# Shaping an antibody against zebrafish TBCCD1

The target is TBCC domain-containing protein 1 (tbccd1) from Danio rerio, possibly just one domain of it. Its site is a patch of strands and neighbouring loops.

Target sequence: PPGSRLVLMSQVCKQTLAKDSEKLNDVNIKLHRCSEAFIYLLSPLWSVTLDKCRNSTLVLGPVRTSVHIQSCENVRVVCVAGRLTIGGSFNCTIHSLTPTRPLLLPGNASLTLGPFHTQYPTLEDHMASAGLAVVPNLWNQPLLFGV

Starting antibody Fv: VH: QVQLVQSGAEVKKPGASVKVSCKASGYTFTRYAMNWMRQAPGQGLEWMGWINPILGEATYADKFQGRVTFTLDTSISTAYMELSRLRSDDTAVYYCARDYGFTWEFDYWGQGTLVTVSS VL: DVVMTQSPLSLPVTLGQPASISCRSSQSLVHSDGNTYLHWYLQKPGQSPQLLIYKVSNRDSGVPDRFSGSGSGTDFTLKISRVEAEDVGVYYCMQGTYYPYTFGQGTKLEIK

A model of the two together, with the target as the first chain:
């Protein structure tokens, strides 16, 4: 069933990890303590959490529910997501398409938000399957909470 | 049917720059990463880095950081490699090669571009 | 950097005989995703390299079945069951698990 599986990707270091398999469809992803990594997960996903990642680039297929970025440093994220939450993160760049206001929690510094700017052949199909095909982009309307 | 056609040989003096082009055909240019390798005369292959068409960003091997720039022109399906502050030990054949599925399986290579650096 | 070491560096072979090339890495090439990104290329005289074997043992399209790859971890082997004249060139192993990605020194295969 959608959203019932968790895939943990821990301590991916100095590697490129690229997956576009239907086996990742509607999976919850947790990326933990990855460093100096290039991570491409080009499937429609249920949720994604980035925790304590450093010096890495992540390109995600459309995420139905939420992308949560916490305690990351010098990370670039490109995503389409239902919700986007960022906390405790330094020198990170997030390019997004999200129909909800990005939520900025305490502890962030030197964040850059920009609009979603990537394309791959099945992107539009993946956006439809994640329920994000025809939605407004609120990337530039962040909401600050607890600052 | 997949083809990577590189620009012609170059002769340069030390301190100059060179820009090599790699024109792709027979496939969807933005689905594959473009890698650059070089091969000095009588030597083996050396990976210089790659450029990701999804982001338009490049990753360079540490040895070349600060001297090499990779760019793309997706409108004409062409990748470029520019190497600056050339030295005599930069004399090599430079190759572009596409990367299938981010696995570094370089399934198609350009024909190579000889760059000669001499005073 | 991961160092890739090939042996032998020069391999004279009689036509129709088998050939074997060894490739060793300075650390395990098993990726965090479980795959082993060890590839083999052939550079024929005057040509650019061409992919032969990817991910240890998979032949690229159009590569004759006399070529086979094997190995795991840090030790890998390319075998040619019966060497033909068109097999002459330099064989390189290459790892794509850890950047910077690196090649072996090459093994020059020649016909005796």
């Amino acid at each position: 069933p959608p959203g019932s599986r968790l895939v943990l990707m821990s301590q991916v270091c100095k590697q490129t990890l690229a997956k576009d398999s239907e086996k990742l469809n509607d999976v919850n992803i947790k990326l933990h303590r990855c460093s100096e990594a290039f991570i491409y997960l080009l499937s429609p996903l249920w949720s994604v959490t980035l925790d304590k990642c450093r010096n890495s680039t992540l390109v995600l297929g459309p995420v139905r529910t939420s992308v949560h970025i916490q305690s990351c440093e010098n990370v670039r994220v490109v995503c389409v997501a239902g919700r986007l939450t960022i906390g405790g993160s330094f020198n990170c760049t997030i390019h997004s398409l999200t129909p909800t206001r990005p939520l900025l929690l305490p502890g962030n510094a030197s964040l850059t938000l920009g609009p979603f700017h990537t394309q791959y052949p099945t992107l539009e199909d993946h956006m439809a399957s994640a329920g994000l095909a025809v939605v407004p982009n609120l990337w530039n309307q962040p909401l600050l909470f607890g600052v | 049917q997949v083809q990577l056609v590189q620009s012609g040989a170059e002769v340069k003096k030390p301190g100059a720059s060179v820009k090599v082009s790699c024109k792709a055909s027979g496939y969807t240019f933005t689905r594959y990463a473009m890698n650059w390798m070089r091969q000095a005369p009588g030597q083996g292959l050396e990976w210089m880095g790659w450029i990701n068409p999804i982001l338009g960003e490049a990753t360079y091997a540490d040895k070349f950081q600060g001297r090499v720039t990779f760019t793309l022109d997706t409108s004409i399906s062409t990748a470029y490699m520019e190497l600056s502050r050339l030295r005599s030990d930069d004399t090599a054949v430079y190759y572009c090669a596409r990367d299938y599925g981010f696995t570094w399986e370089f399934d198609y290579w350009g024909q190579g571009t000889l760059v000669t650096v001499s005073s | 950097d991961v160092v890739m070491t090939q042996s032998p560096l020069s391999l004279p072979v009689t036509l129709g005989q088998p050939a074997s090339i060894s490739c060793r890495s300075s650390q395990s090439l098993v990726h965090s995703d479980g795959n082993t990104y060890l590839h083999w290329y052939l550079q024929k005289p005057g040509q650019s390299p061409q992919l032969l074997i990817y991910k240890v043992s998979n032949r690229d399209s159009g590569v004759p079945d006399r070529f086979s790859g094997s190995g795991s971890g840090t030790d890998f082997t390319l075998k040619i069951s019966r060497v033909e004249a068109e097999d002459v060139g330099v064989y390189y192993c290459m790892q794509g698990t850890y950047y910077p990605y690196t090649f072996g020194q090459g093994t020059k295969l020649e016909i005796k």

Numbering is sequential along each chain. Every structure and outcome here is computed rather than measured, and real binding may differ.

At the start, the heavy-chain loop CDR-H2 lies against target F38, Y40 and V59, while CDR-H3 and the light-chain loops meet target K14 to K19. Each variant is compared with the parent sequence, the best design so far.

## Variant 1

Q: True or false: heavy-chain N52I/I54N/E57I is predicted to bind less tightly than the parent sequence.

A: False; predicted binding is roughly equal. Heavy-chain N52 hydrogen-bonds to target Y40, I54 touches target T118, and E57 forms a salt bridge with target R76. Isoleucine side chains can make neither polar link, but the variant's placement is too uncertain to show what compensates. The parent sequence stays.

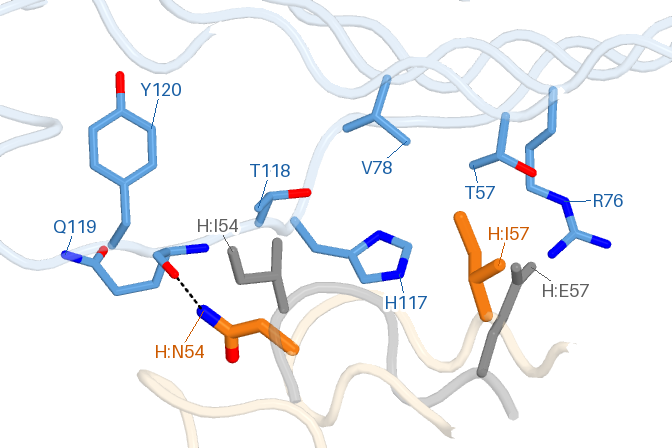
Heavy-chain I54N/E57I, with old side chains gray, new ones orange, and target residues including R76 and T118 blue. These views use one predicted model apiece and draw its polar contacts as dashes; some don't hold up in repeat predictions, and the text doesn't count them.

## Variant 2

Q: Would heavy-chain E57I/A58T make the binder better?

A: Probably not; it looks unchanged and is set aside. Heavy-chain I57 trades the salt bridge for nonpolar contact with target F38, which T58 grazes. Heavy-chain N52 loses target Y40 while L55 gains it, so gains and losses may cancel.

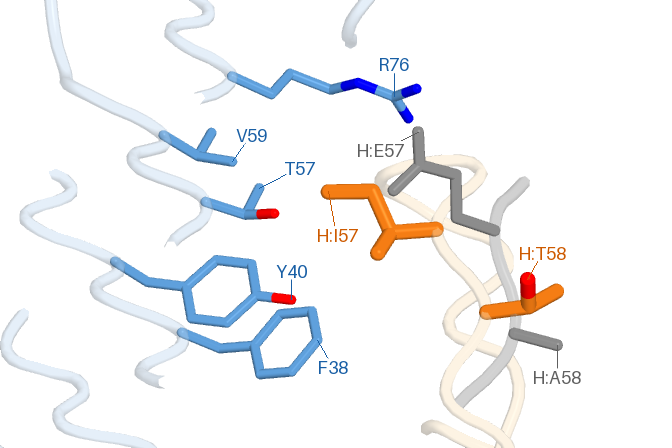
Heavy-chain E57I/A58T beside target F38, Y40 and R76.

## Variant 3

Q: Does light-chain Y98M make this a better binder?

A: No, it is predicted to be worse and is dropped. In CDR-L3, Y98 rests against target Q15. A flexible methionine may replace that flat ring poorly, though its own contacts cannot be reliably modelled.

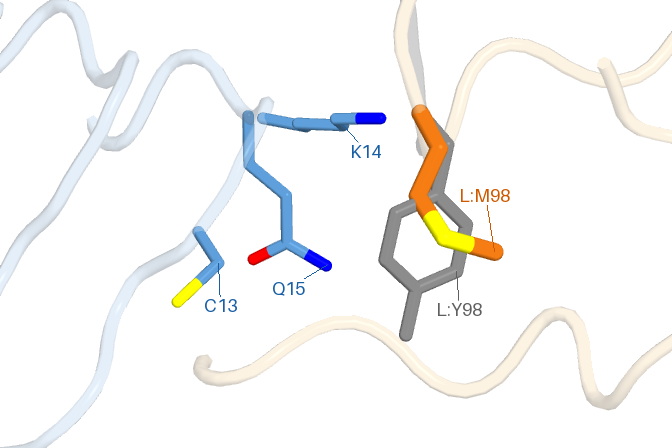
Light-chain Y98M beside target C13, K14 and Q15.

## Variant 4

Q: True or false: heavy-chain N52L with light-chain D33Y/N35Q weakens predicted binding.

A: True, predicted binding is far weaker, and the parent sequence stays. The changes remove the groups behind heavy-chain N52's hydrogen bond to target Y40 and light-chain D33's salt bridge to target K19, which light-chain N35 also brushes. Those losses may matter, but no dependable structure emerges and no change is isolated.

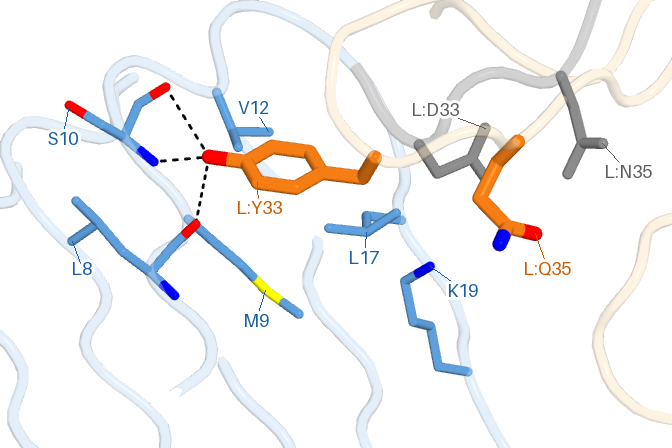
Light-chain D33Y/N35Q beside target L17 and K19.

## Variant 5

Q: Would heavy-chain N52S/L55F/E57T/A58E improve the binder?

A: Probably, yes, and this becomes the parent sequence. Where heavy-chain L55 touches only target V59, F55 reaches target Y40, L42, V59 and T118. Heavy-chain T57 gives up the salt bridge and takes over the hydrogen bond to target Y40, leaving S52 without a steady partner; E58 skims target F38. A broad ring plausibly suits this largely nonpolar patch, although the four changes share the credit.

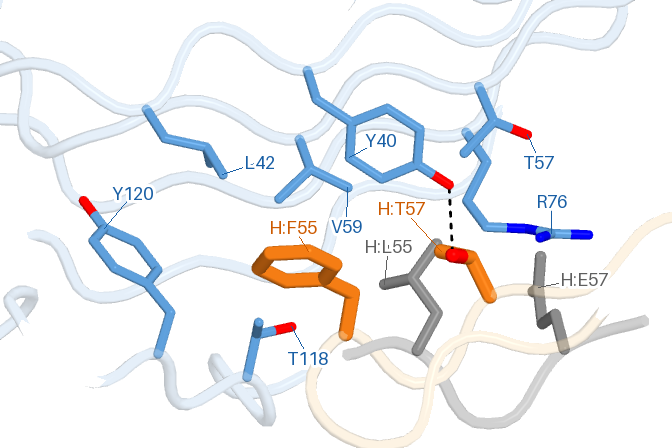
Heavy-chain L55F/E57T beside target Y40, L42, V59 and T118.

## Variant 6

Q: Does heavy-chain T57I/E58T/G101R make a better binder?

A: No, the prediction is worse, so it is discarded. Isoleucine lacks the hydroxyl that links heavy-chain T57 to target Y40, while E58 has little contact to lose. In CDR-H3, G101 has no steady contact, but a bulky arginine could disturb the loop. Without a trustworthy structure, that remains a guess.

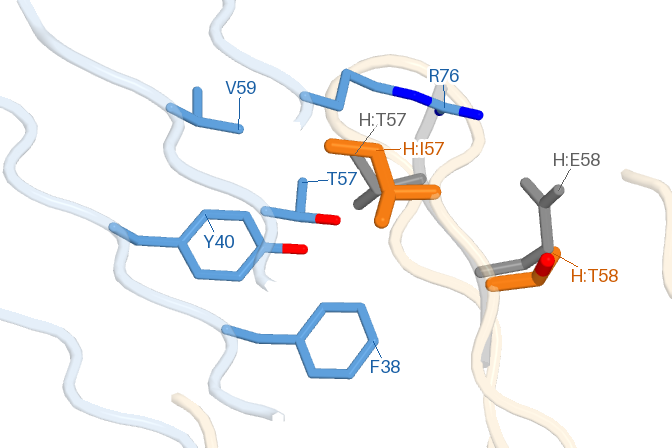
Heavy-chain T57I/E58T beside target F38 and Y40.

## Variant 7

Q: True or false: heavy-chain T57I/E58T/T103K is expected to bind less tightly than the parent sequence.

A: False; it is expected to bind slightly more tightly and is carried forward. Heavy-chain I57 exchanges the hydrogen bond for packing against target F38 and target T57. Heavy-chain position 58 still grazes target F38, and 103 has no steady contact before or after. Variant 6 shares T57I/E58T, so the difference points to CDR-H3, with T103K preferable to G101R.

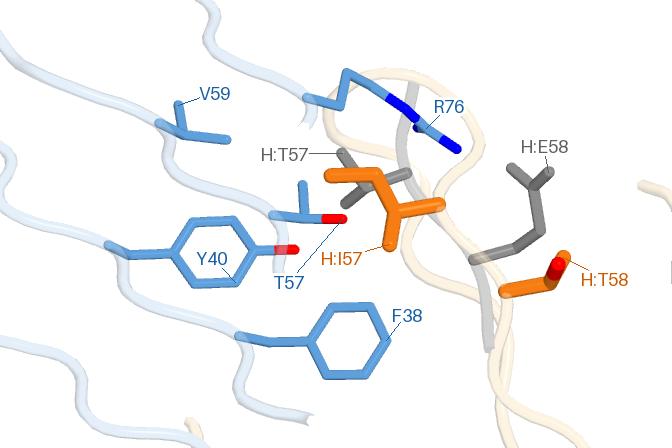
Heavy-chain T57I/E58T beside target F38, Y40 and T57.

## Variant 8

Q: Would heavy-chain I57T/T58E/T59K with light-chain N35K make the binder better?

A: Probably, yes; all four changes are kept. Heavy-chain T57 regains its hydrogen bond to target Y40 in place of isoleucine's packing, and E58 stays marginal. Heavy-chain K59 lies against target F38, as threonine does, while light-chain position 35 remains without steady contact. Lysine's long hydrocarbon stem may suit that ring, but its contribution is not isolated.

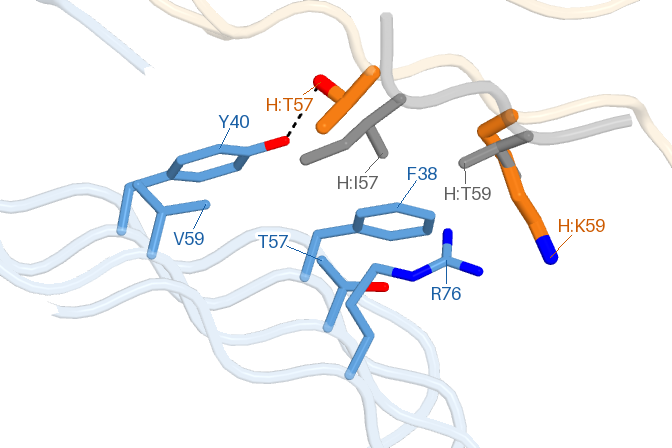
Heavy-chain I57T/T59K beside target F38 and Y40.

## Variant 9

Q: Does heavy-chain E58T alone improve the binder?

A: No, it is predicted to be no different, so E58 stays. Either side chain only brushes target F38, which may be why charge matters little here. Heavy-chain R31 picks up target P121 without evident benefit.

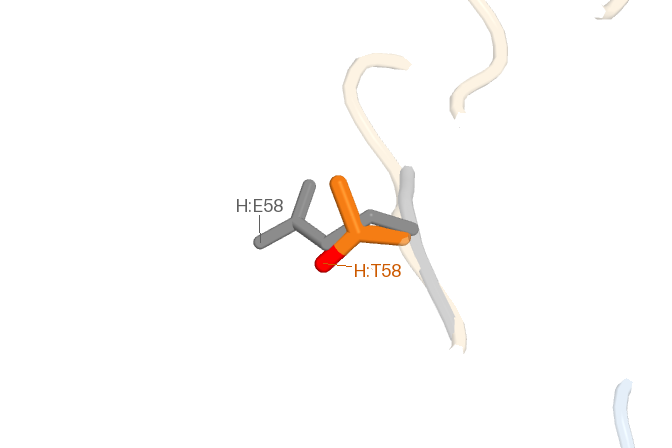
Heavy-chain E58T, with no target residue near enough to draw.

## Variant 10

Q: True or false: heavy-chain E58T/K59R/K103T loosens predicted binding.

A: True, predicted binding is much looser, and the variant is dropped. Heavy-chain R59 still meets target F38, T58 grazes it, and position 103 still lacks a partner. However, heavy-chain F55 loses target Y40 and L42, and light-chain T97 loses its backbone hydrogen bond to target Q15. New contacts, including heavy-chain W50 with target Y40, apparently fail to compensate. Since E58T alone is neutral, suspicion falls on K59R, K103T or both.

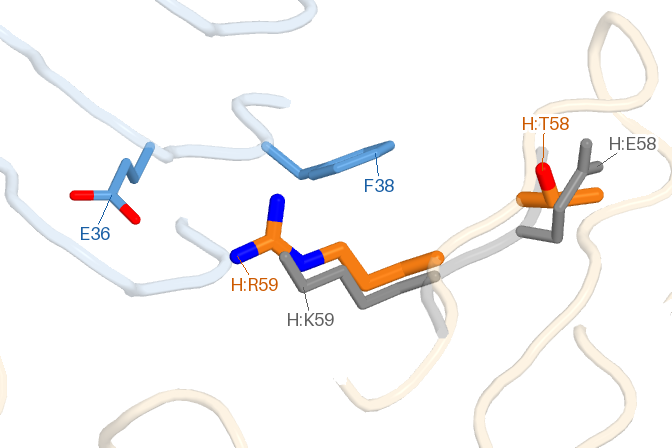
Heavy-chain E58T/K59R beside target E36 and F38.

## Variant 11

Q: Would heavy-chain T30S/A33V/G56D/D62Q make the binder better?

A: Probably, though only slightly; it becomes the parent sequence. Positions 30 and 33 sit in CDR-H1, 56 in CDR-H2 and 62 in the framework. None steadily touches the target before or after, so contacts do not explain the gain.

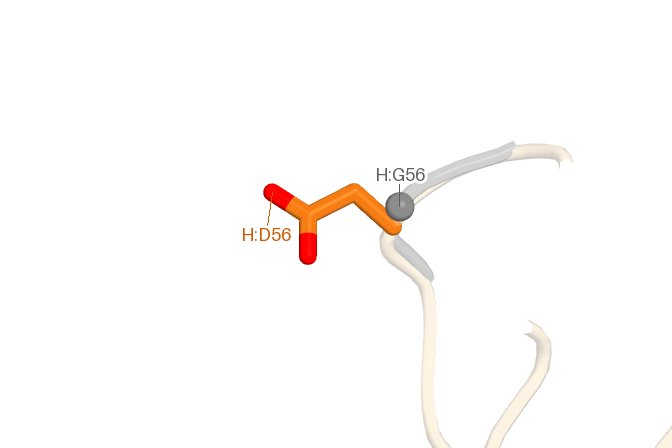
Heavy-chain G56D, with no target residue close enough to show.

## Variant 12

Q: Does heavy-chain M34I/Q62D with light-chain G34D make a better binder?

A: No, the prediction is about the same, and the parent sequence stays. These CDR-H1, framework and CDR-L1 positions lack steady target contacts in either form. Heavy-chain I54 gains target Y120 to no clear effect.

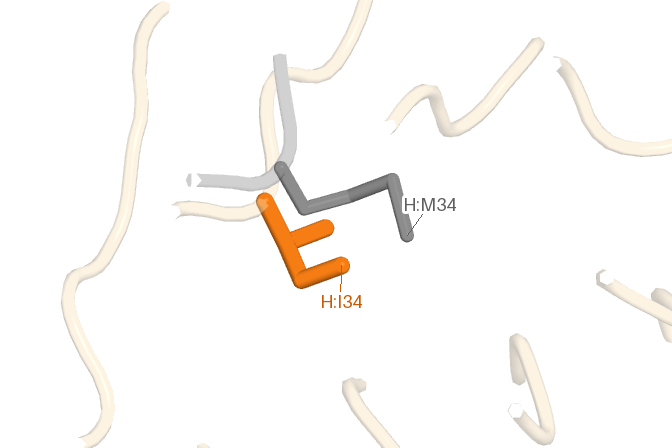
Heavy-chain M34I, with no target residue within drawing range.

## Variant 13

Q: True or false: heavy-chain R31K/Q62D is modelled to bind less tightly than the parent sequence.

A: True, modelled binding is weaker, so neither change is kept. In CDR-H1, K31 skims target P121 where R31 has no steady contact; position 62 remains uninvolved. Heavy-chain F102 loses target T16, though other contacts appear, including a backbone hydrogen bond from heavy-chain D56 to target R76. Variant 12 tolerates Q62D, making R31K the likelier, but unproven, cause.

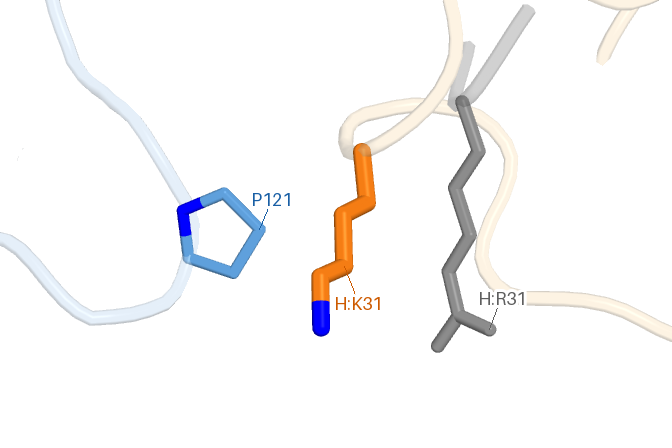
Heavy-chain R31K beside target P121.

## Variant 14

Q: Would heavy-chain Q62D with light-chain Q27E improve the binder?

A: Probably not; it looks unchanged and is left behind. Both changes add negative charge at positions without steady target contact. Heavy-chain R31 and I54 gain target P121 and Y120 respectively, while heavy-chain W104 loses target T16, perhaps an even trade.

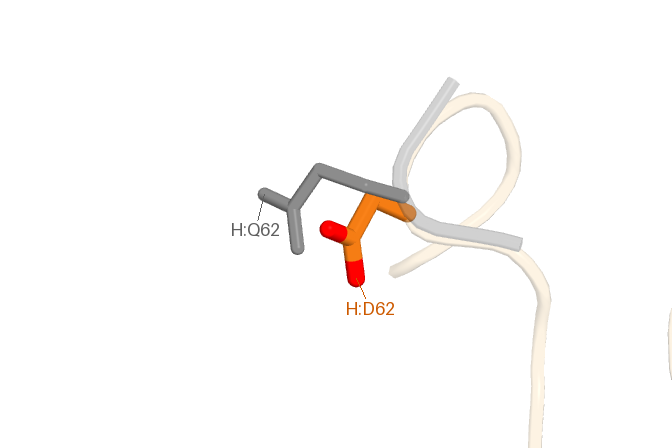
Heavy-chain Q62D, with no target residue near enough to appear.

## Variant 15

Q: Does heavy-chain Q62K make this a better binder?

A: No, a worse one by prediction, so Q62 stays. Neither side chain at this framework position steadily meets the target. The added positive charge may be unfavorable, but the contacts offer no explanation.

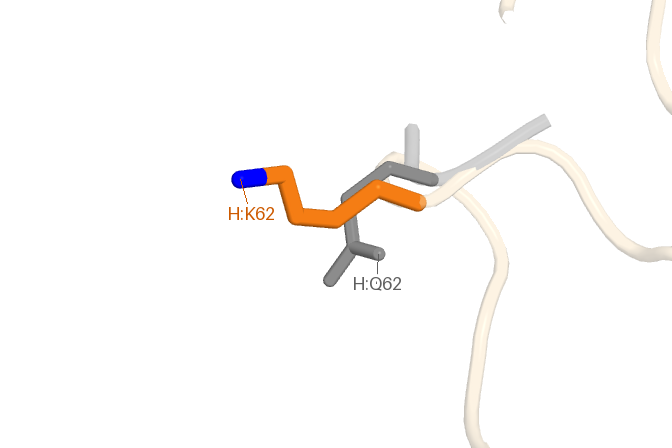
Heavy-chain Q62K, with no target residue close enough to draw.

## Variant 16

Q: True or false: light-chain S32Y/Y99H is predicted to bind less tightly than the parent sequence.

A: False; predicted binding is about equal, and the parent sequence stays. Light-chain Y32 loses serine's side-chain hydrogen bond to target Q15, but bonds to the backbone of target L8 and S10 and touches target M9, V12 and L17. Light-chain H99 preserves tyrosine's contacts and adds target F38. Losses elsewhere may offset this: heavy-chain W104 releases target T16, and light-chain T97 releases target Q15.

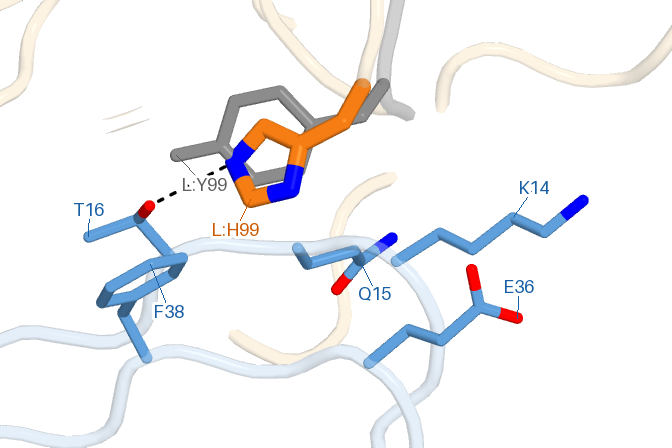
Light-chain Y99H beside target K14, Q15, T16 and F38.

## The resulting design

Variant 11 is the best overall, predicted to be far better than the start, with moderate confidence in its interface. It carries heavy-chain T30S/A33V/N52S/L55F/G56D/E57T/A58E/T59K/D62Q/T103K and light-chain N35K.

Final sequence: VH: QVQLVQSGAEVKKPGASVKVSCKASGYTFSRYVMNWMRQAPGQGLEWMGWISPIFDTEKYAQKFQGRVTFTLDTSISTAYMELSRLRSDDTAVYYCARDYGFKWEFDYWGQGTLVTVSS VL: DVVMTQSPLSLPVTLGQPASISCRSSQSLVHSDGKTYLHWYLQKPGQSPQLLIYKVSNRDSGVPDRFSGSGSGTDFTLKISRVEAEDVGVYYCMQGTYYPYTFGQGTKLEIK

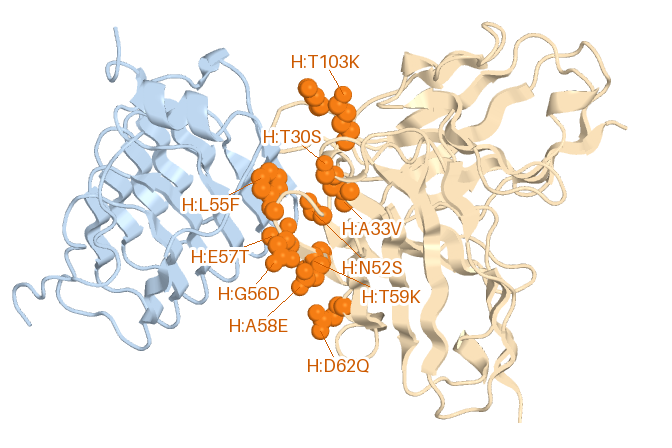
The whole final complex, with the target pale blue, the binder pale orange, and side chains that differ from the start as orange spheres.

## What this target wants

The predictions favor a heavy-chain combination: aromatic F55 over target Y40, L42, V59 and T118, a small hydroxyl side chain at 57 bonding to target Y40, and W50 and K59 against target F38. Aromatic heavy-chain F102 and W104 cover target T16.

Light-chain H31, S32, T97 and Y99 supply hydrogen bonds along target K14 to T16, many involving backbone atoms. Light-chain position 98 favors tyrosine over methionine, while S32Y/Y99H is tolerated.

The predictions argue against heavy-chain Q62K and, less specifically, the combinations containing heavy-chain G101R, R31K or K59R/K103T, or heavy-chain N52L with light-chain D33Y/N35Q. Extra contacts do not guarantee better predicted binding, and positions with no steady contact can still matter.